User: My starting design is a 64-residue minibinder against a Cohnella leucine-responsive regulatory protein, a transcriptional regulator of the Lrp/AsnC family.

Target: MVNQAIDDIDLRILNALLNNALLSNKEIGETVHLTGQAVGARVRKLQDLGVIEGYTLRWNPELIGLHVHAFLIVFMNANHTHQAFLEFVRSTEAVTEVHRVGGEGCYWLRVRISTVAALNKLLEDVLKFGNYKLSISIEKVK

Starting design: GLVTVKAYRDGNDLVVIIKDEETNKKYRYVYKNVSKSEVVKIILKIIEELLKKGLPFVLYFYYQ

The two are predicted to dock like this:
């Protein structure tokens, strides 16, 4: 039986991993005053509860040639095109994040792509499904 | 500092309305009798000009 309460020590361990997921349990233990084994048990608890969903990395797409960072709101034309649209976005590498949204539009997309010309080609494909609202990131502030 | 661009087809024409949200000035451009490929080139040019000026913008495209 896993203890389901998430306490302050669990949150400190989570914060340490959010800042550097490569920290060993021993290294984390030094800051939260626990053994590496005790930290490991708490990390497993956080994973079992789904607080930790997995590990990935932060990256800088611009440095590998993806110079355009854009956001799209898509206004779908009809209900039967939703399945085709989902297939399209799932197969489109430049679309790195998709949300079905409430409020404005039907879907919100994050696009990371090499050039404005490539973006414009993607926009042509999106028009097959609906109208769009385009914003392009000028500066990442946080 | 926001520019709003609304582009839509009106029959065979492309209408582009550009609004400077700071001054509320609107500029209306009508591209008469344009093909699909010409529309694509016009939209590309608009995006490139706004990025060159470093202006934050939002662009709506309505296909009819």
């Amino acid at each position: 039986m896993v203890n389901q309460a998430i306490d302050d020590i669990d949150l400190r361990i989570l914060n340490a991993l959010l800042n550097n997921a490569l920290l060993s349990n021993k290294e984390i233990g030094e800051t939260v005053h626990l053994t590496g084994q005790a930290v490991g048990a708490r990390v497993r608890k956080l994973q079992d509860l789904g607080v930790i969903e997995g590990y990935t990395l932060r990256w800088n797409p611009e440095l590998i040639g993806l110079h355009v960072h854009a956001f799209l709101i898509v206004f779908m034309n009809a209900n039967h095109t939703h399945q085709a649209f989902l297939e399209f976005v799932r197969s489109t590498e430049a679309v790195t994040e998709v949300h079905r949204v409430g409020g404005e539009g039907c879907y919100w997309l994050r696009v990371r792509i090499s050039t404005v010309a490539a973006l414009n080609k993607l926009l042509e494909d999106v028009l097959k499904f609906g109208n769009y609202k385009l914003s392009i990131s000028i500066e990442k502030v946080k | 500092g926001l520019v709003t661009v609304k582009a839509y087809r009106d029959g065979n024409d492309l209408v582009v309305i550009i609004k400077d949200e700071e001054t509320n000035k609107k500029y209306r451009y009508v591209y008469k009798n344009v093909s699909k490929s010409e529309v694509v080139k016009i939209i590309l040019k608009i995006i490139e000009e706004l990025l060159k000026k470093g202006l934050p913008f939002v662009l709506y495209f309505y296909y009819q």

How does it sit?

Expert: Every structure and binding outcome here is a model's prediction, not a measurement. The binder's fourth strand pairs with a target strand, through backbone hydrogen bonds from Leu59 to target Leu134 and from Phe61 to target Tyr132. Its helix lies against a target helix carrying Val116, Asn120 and Glu124. Throughout, residues numbered up to 64 are the binder's, and higher ones are the target's.

User: What does L59E/F61Y do?

Expert: Besides pairing the strands, both original residues lean on target Tyr132, and Phe61 also meets Leu127. The predicted effect is strongly negative, so the starting design remains the incumbent, the best so far. The mutant has no reliable pose. Putting charge and a hydroxyl into a hydrophobic seam may be costly, but the edits cannot be separated.

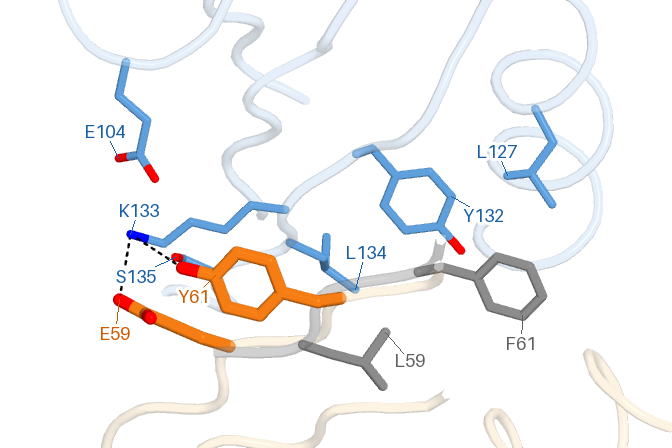
L59E/F61Y, with old side chains gray, new ones orange and target residues, including Leu127, Tyr132 and Leu134, blue. Each close-up shows one of several predicted models, with close polar atoms joined by dashes; the text goes by what most predictions agree on, which may be fewer bonds.

User: And L51P?

Expert: Leu51, in the helix, rests against target Ile136. By the model, this mutant is far less likely to bind, and its placement is uncertain. Proline lacks a backbone amide hydrogen and probably disrupts the helix.

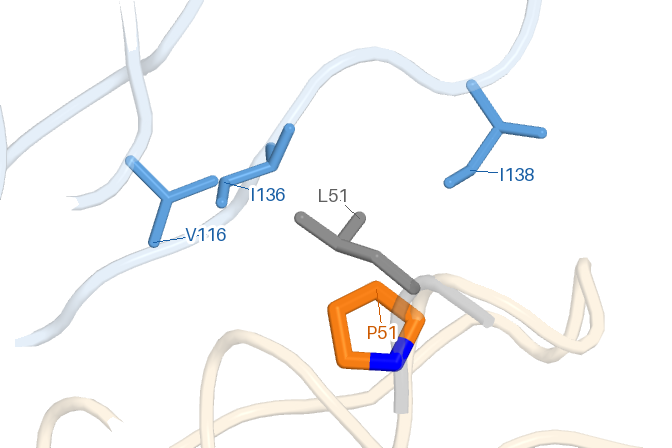
L51P laid onto the earlier design's pose, near target Val116, Ile136 and Ile138.

User: What about V40S?

Expert: Val40, in the helix, touches target Glu124, and its backbone hydrogen-bonds to Asn120. Predicted binding is improved, and this mutant becomes the incumbent. Serine keeps those contacts and adds hydrogen bonds to both residues, suggesting that a hydroxyl suits this polar patch.

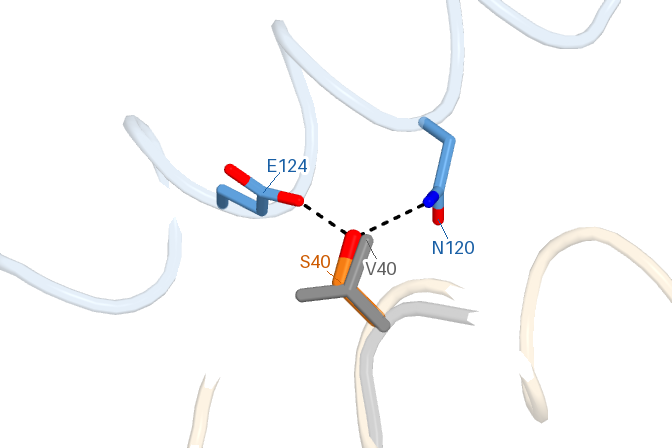
V40S beside target Asn120 and Glu124.

User: How does P56N/F57N/L59W fare?

Expert: Loop residue Pro56 grazes target Ile138, while on the strand Phe57 covers Ile136 and Leu59 meets Tyr132. Predicted binding is sharply reduced, and no dependable arrangement emerges. Asn57 may sacrifice hydrophobic contact and Trp59 may crowd the seam, though no single edit can be blamed.

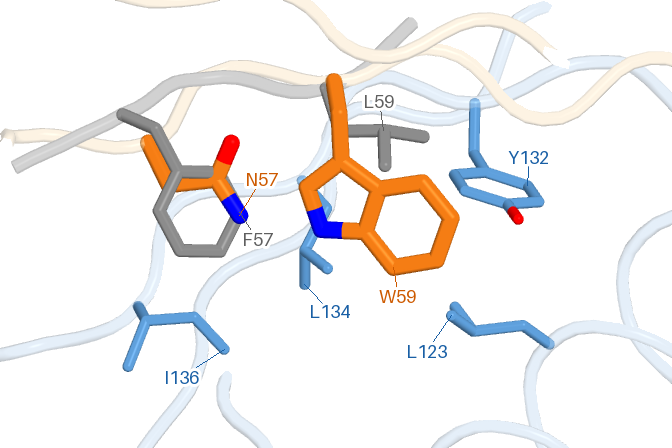
L59W and F57N with target Leu123, Tyr132, Leu134 and Ile136.

User: What happens with L44F/F61E?

Expert: Leu44, in the helix, lies against target Val116, Ala117 and Asn120, and Phe61 against Leu127 and Tyr132. The predicted effect is negative. Both replacements keep those partners, and Glu61 adds a hydrogen bond to Tyr132. Charge beside Leu127 may cost more than that bond returns, or Phe44 may be too bulky.

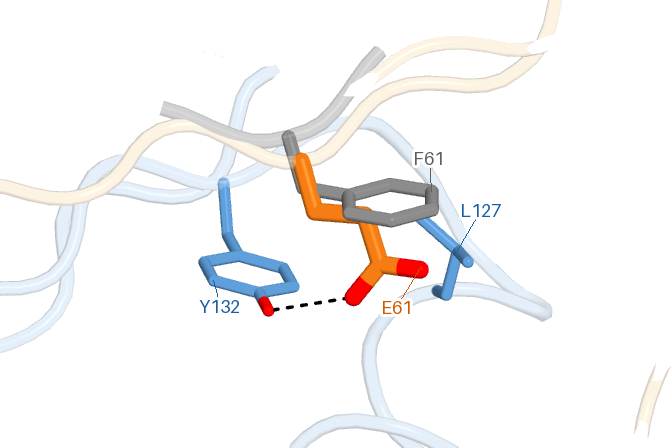
F61E against target Leu127 and Tyr132.

User: And I43S/L59I/Q64N?

Expert: Ile43, in the helix, only brushes target Asn120 and Tyr132, Leu59 leans on Tyr132, and terminal Gln64 has no lasting partner. The model makes this mutant more likely to bind, so all three edits join the incumbent. Ser43 hydrogen-bonds to Asn120, Ile59 settles against Leu134 with strand pairing intact, and Asn64 bonds to Asn131 and the Leu127 backbone. Nearby, the Leu44 backbone gains a bond to Asn120 and Pro56 closes on Ile138, while Glu48 leaves Val116. The new polar contacts plausibly help, but this mutant alone cannot assign credit.

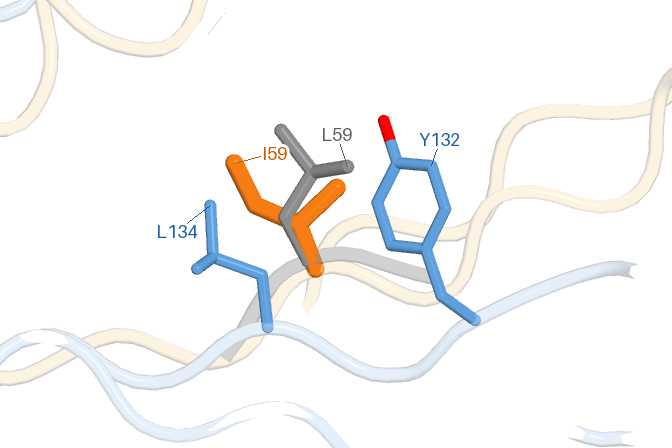
L59I with target Tyr132 and Leu134.

User: What does L51I/L55W/F61V do?

Expert: Leu51 contacts target Ile136, loop residue Leu55 skims Ile138, and Phe61 spans Leu127 and Tyr132. Predicted binding is greatly reduced. Ile51 keeps its partner, Trp55 finds no steady one, and Val61 loses Leu127. The Leu44 backbone bond to Asn120 also goes, although Asn64 gains bonds to Gly130 and Asn131. Poorer packing may contribute.

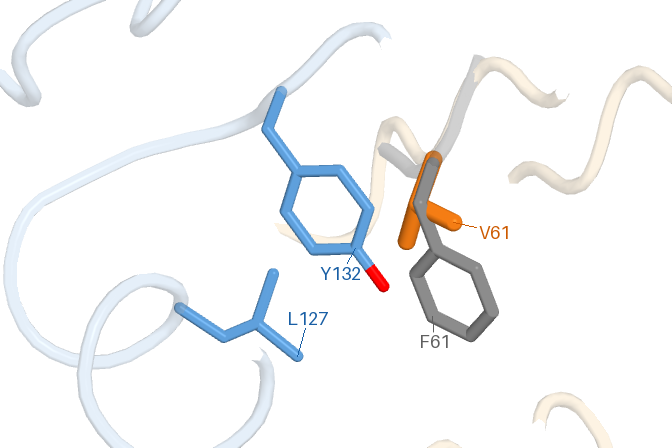
F61V, from the triple mutant, near target Leu127 and Tyr132.

User: And F61V alone?

Expert: This replaces only the ring lying on target Leu127 and Tyr132. The predicted effect is negative, though less so than for the triple mutant. Valine preserves strand pairing and Asn64 gains a bond to the Gly130 backbone, but position 61 no longer reaches Leu127. A short, branched side chain probably underfills this space.

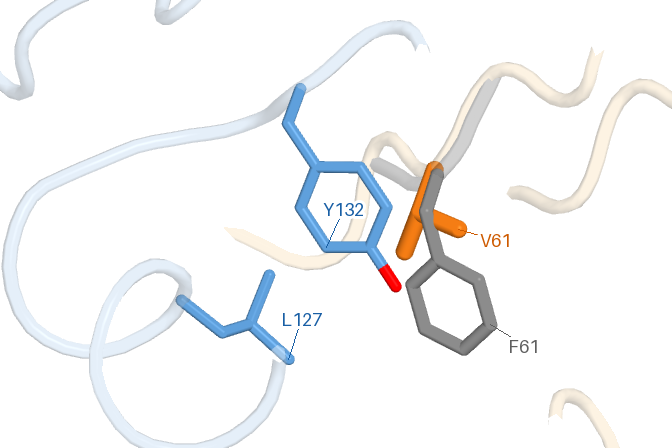
F61V alone, with target Leu127 and Tyr132.

User: What about I47K/P56Q?

Expert: Ile47 extends from the helix to target Val116 and Leu134, and Pro56 touches Ile138. Binding is less likely, by the model. Those contacts persist and Lys47 hydrogen-bonds to Asn120, while Leu44 loses its backbone bond there and picks up Ala117. A charge among hydrophobic neighbors is a plausible cause, though Gln56 may share responsibility.

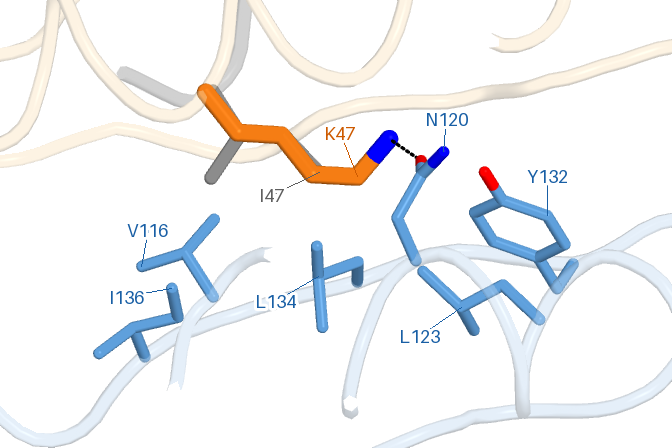
I47K among target residues including Val116, Asn120 and Leu134.

User: How does Y8F fare?

Expert: Tyr8, on the first strand, makes no sustained contact with the target. Predicted binding is essentially unchanged, and the incumbent stays. Phenylalanine makes none either, which probably explains why the hydroxyl is dispensable.

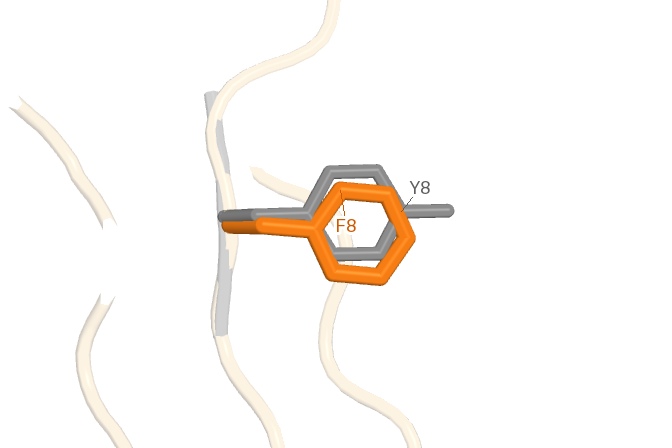
Y8F, with no target residue near enough to draw.

User: And P56E/Y62R?

Expert: Pro56 sits against target Ile138, and strand residue Tyr62 against Asn131. The predicted effect is about neutral, and neither edit is kept. Both new side chains retain those partners, although Asn64 loses its bonds to Leu127 and Asn131. These two positions seem to tolerate charge.

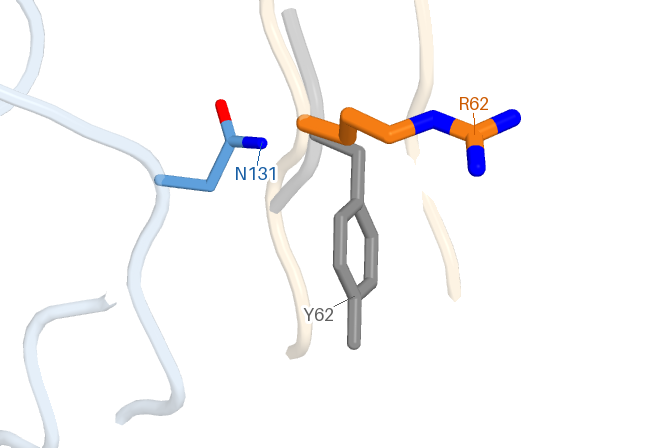
Y62R beside target Asn131.

User: What happens with L44Y/F57Y/Y60E?

Expert: Leu44 meets target Val116 and Asn120, Phe57 meets Ile136, and strand residue Tyr60 lies along Lys133. The model finds binding far less likely. Tyr44 adds Ala117 but loses the backbone bond to Asn120, Tyr57 keeps Ile136, and Glu60 forms a salt bridge with Lys133. That bridge may fail to offset extra bulk at 44 or the missing ring at 60.

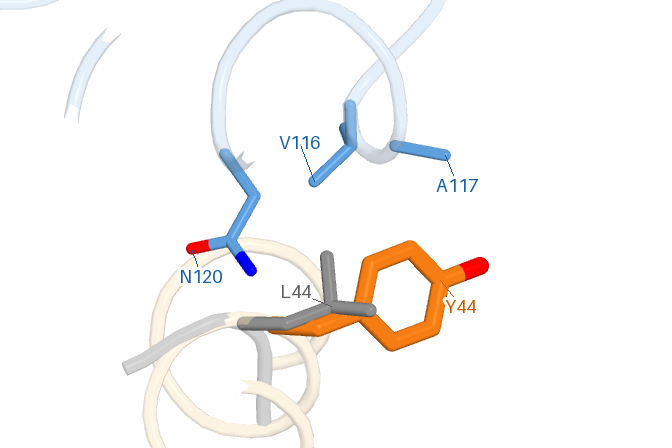
L44Y with target Val116, Ala117 and Asn120.

User: What does Y60Q do?

Expert: Here only the ring against target Lys133 is replaced. Predicted binding is greatly reduced. Glutamine still touches Lys133, but backbone bonds from Leu44 to Asn120 and from Asn64 to Asn131 disappear. A broad aromatic face along lysine's hydrocarbon stem may steady the interface, something glutamate would also lack.

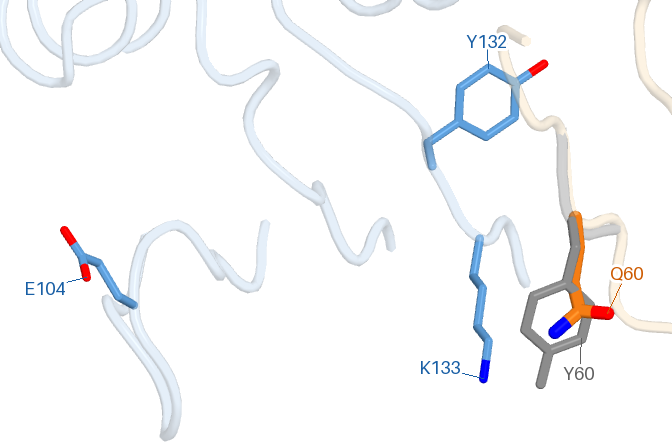
Y60Q near target Glu104, Tyr132 and Lys133.

User: And I47V?

Expert: Ile47 bridges target Val116 and Leu134. The predicted effect is strongly negative. Valine holds Val116 but loses Leu134, while Glu48 returns to Val116. Isoleucine's extra carbon apparently provides the reach to touch both the target's helix and its strand.

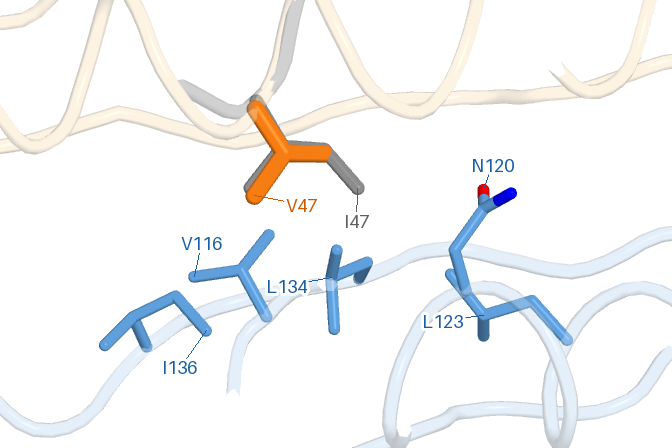
I47V among target residues including Val116, Leu123 and Leu134.

User: What about L44S/P56L?

Expert: Leu44 nestles against target Val116 and Asn120, and Pro56 against Ile138. This mutant is much less likely to bind, by the model, which cannot place it with confidence. Losing leucine's hydrophobic surface or proline's loop constraint could be responsible.

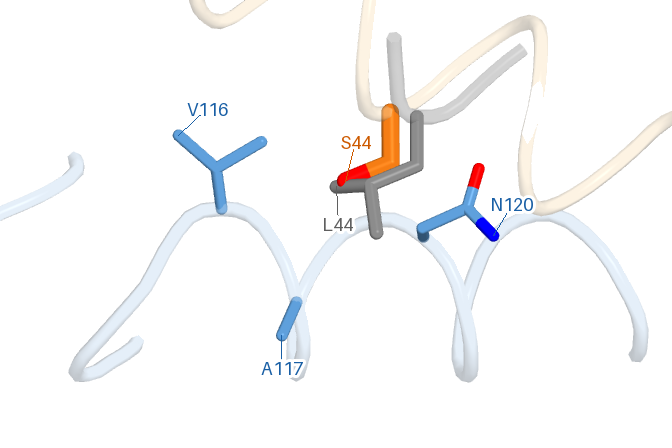
L44S with target Val116, Ala117 and Asn120.

User: How does S43I fare?

Expert: Ser43 hydrogen-bonds to target Asn120, and this edit restores the starting residue. Predicted binding is sharply reduced. Isoleucine makes only glancing contact with Asn120 and Tyr132, and the bonds from Leu44 to Asn120 and from Asn64 to Leu127 and Asn131 vanish. This isolates Ser43 as important in the incumbent, probably because its hydroxyl helps seat the helix.

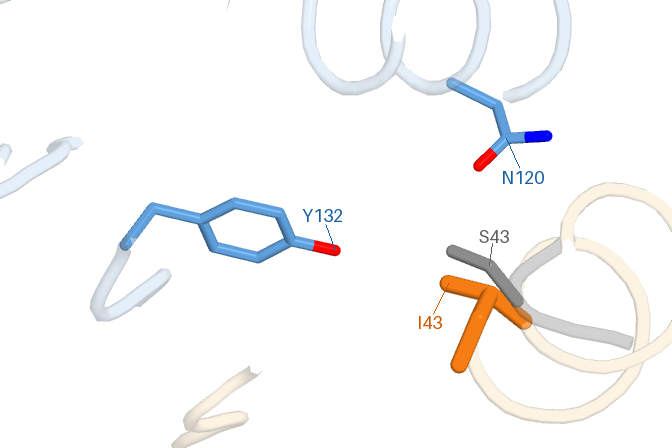
S43I near target Asn120 and Tyr132.

User: And Y62L?

Expert: Tyr62 rests on target Asn131. Predicted binding is about unchanged, so the incumbent keeps tyrosine. Leucine makes the same contact, as arginine does, suggesting that no ring is needed here.

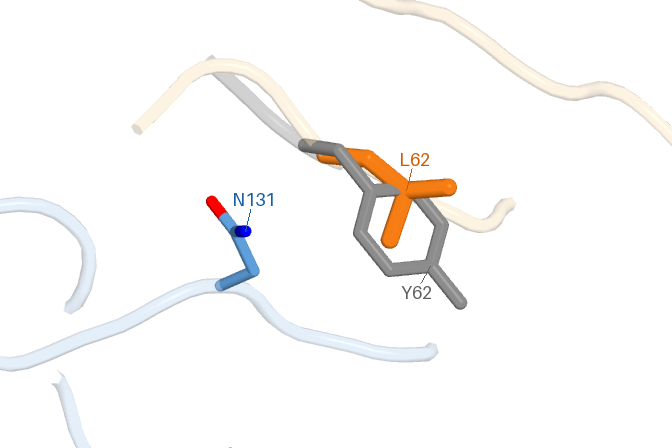
Y62L beside target Asn131.

User: What does F61M/Y63D do?

Expert: Phe61 covers target Leu127 and Tyr132, and loop residue Tyr63 bonds through its backbone to Asn131. The predicted effect is positive, making this mutant the incumbent. Both replacements preserve those contacts, while Asn64 now touches and hydrogen-bonds to Asn77 and bonds to the Lys128 backbone. Flexible methionine may fill the hydrophobic space while the tail settles differently, but neither edit earns the credit alone.

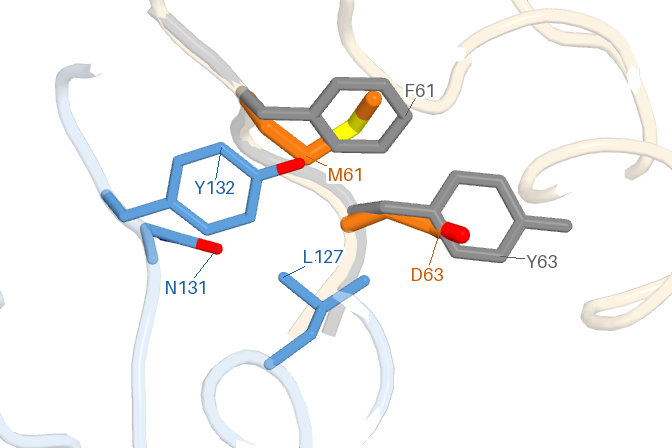
F61M/Y63D with target Leu127, Asn131 and Tyr132.

User: What about M61V?

Expert: Met61 lies across target Leu127 and Tyr132. Predicted binding is greatly reduced. Valine keeps both partners and the strand pairing, Asp63 gains contact with Leu127, and Asn64 stops resting against Asn131. These shifts hardly explain so large a drop, though valine may again fill the space poorly.

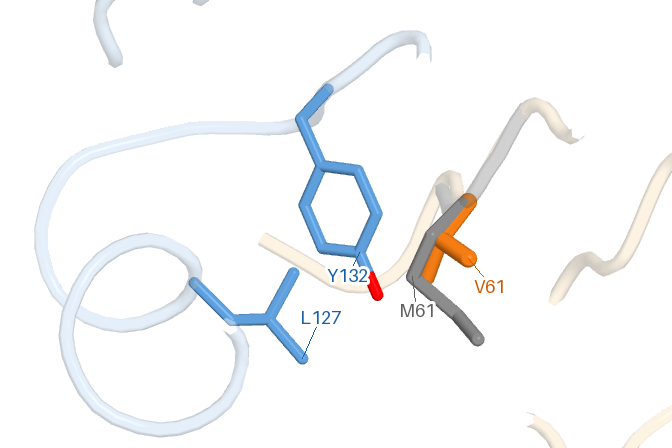
M61V against target Leu127 and Tyr132.

User: Which design comes out best, and what does this target want?

Expert: The best carries V40S/I43S/L59I/F61M/Y63D/Q64N. Its predicted binding is far better than the start's, and its interface is modelled with confidence.

Best design: GLVTVKAYRDGNDLVVIIKDEETNKKYRYVYKNVSKSEVSKISLKIIEELLKKGLPFVIYMYDN

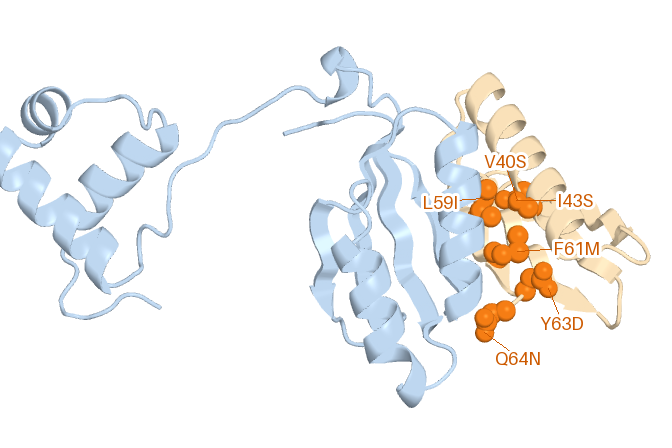
The whole final complex, with the target pale blue, the binder pale orange and side chains that differ from the start as orange spheres.

On the binder's helix, the predictions favor small hydroxyl side chains at 40 and 43, near target Asn120 and Glu124. Beyond them they favor hydrophobic residues: leucine at 44 against Val116, isoleucine at 47 reaching Leu134, and leucine at 51 against Ile136.

On the strand, they favor backbone pairing from 59 and 61 to target Leu134 and Tyr132, with an aliphatic residue at 59, tyrosine at 60 along Lys133, and methionine or phenylalanine at 61. Phe57 covers Ile136 and Asn64 ties down the tail, though neither is tested alone. Positions 8 and 62 look permissive.

The predictions disfavor proline at 51, valine at 47 or 61, isoleucine at 43 and glutamine at 60. Combined edits also suggest avoiding charge at 47, 59 and 61, and large size changes at 44 and 59. An added hydrogen bond or salt bridge does not by itself improve predicted binding: polar groups seem to help where they meet polar partners and leave the hydrophobic packing intact.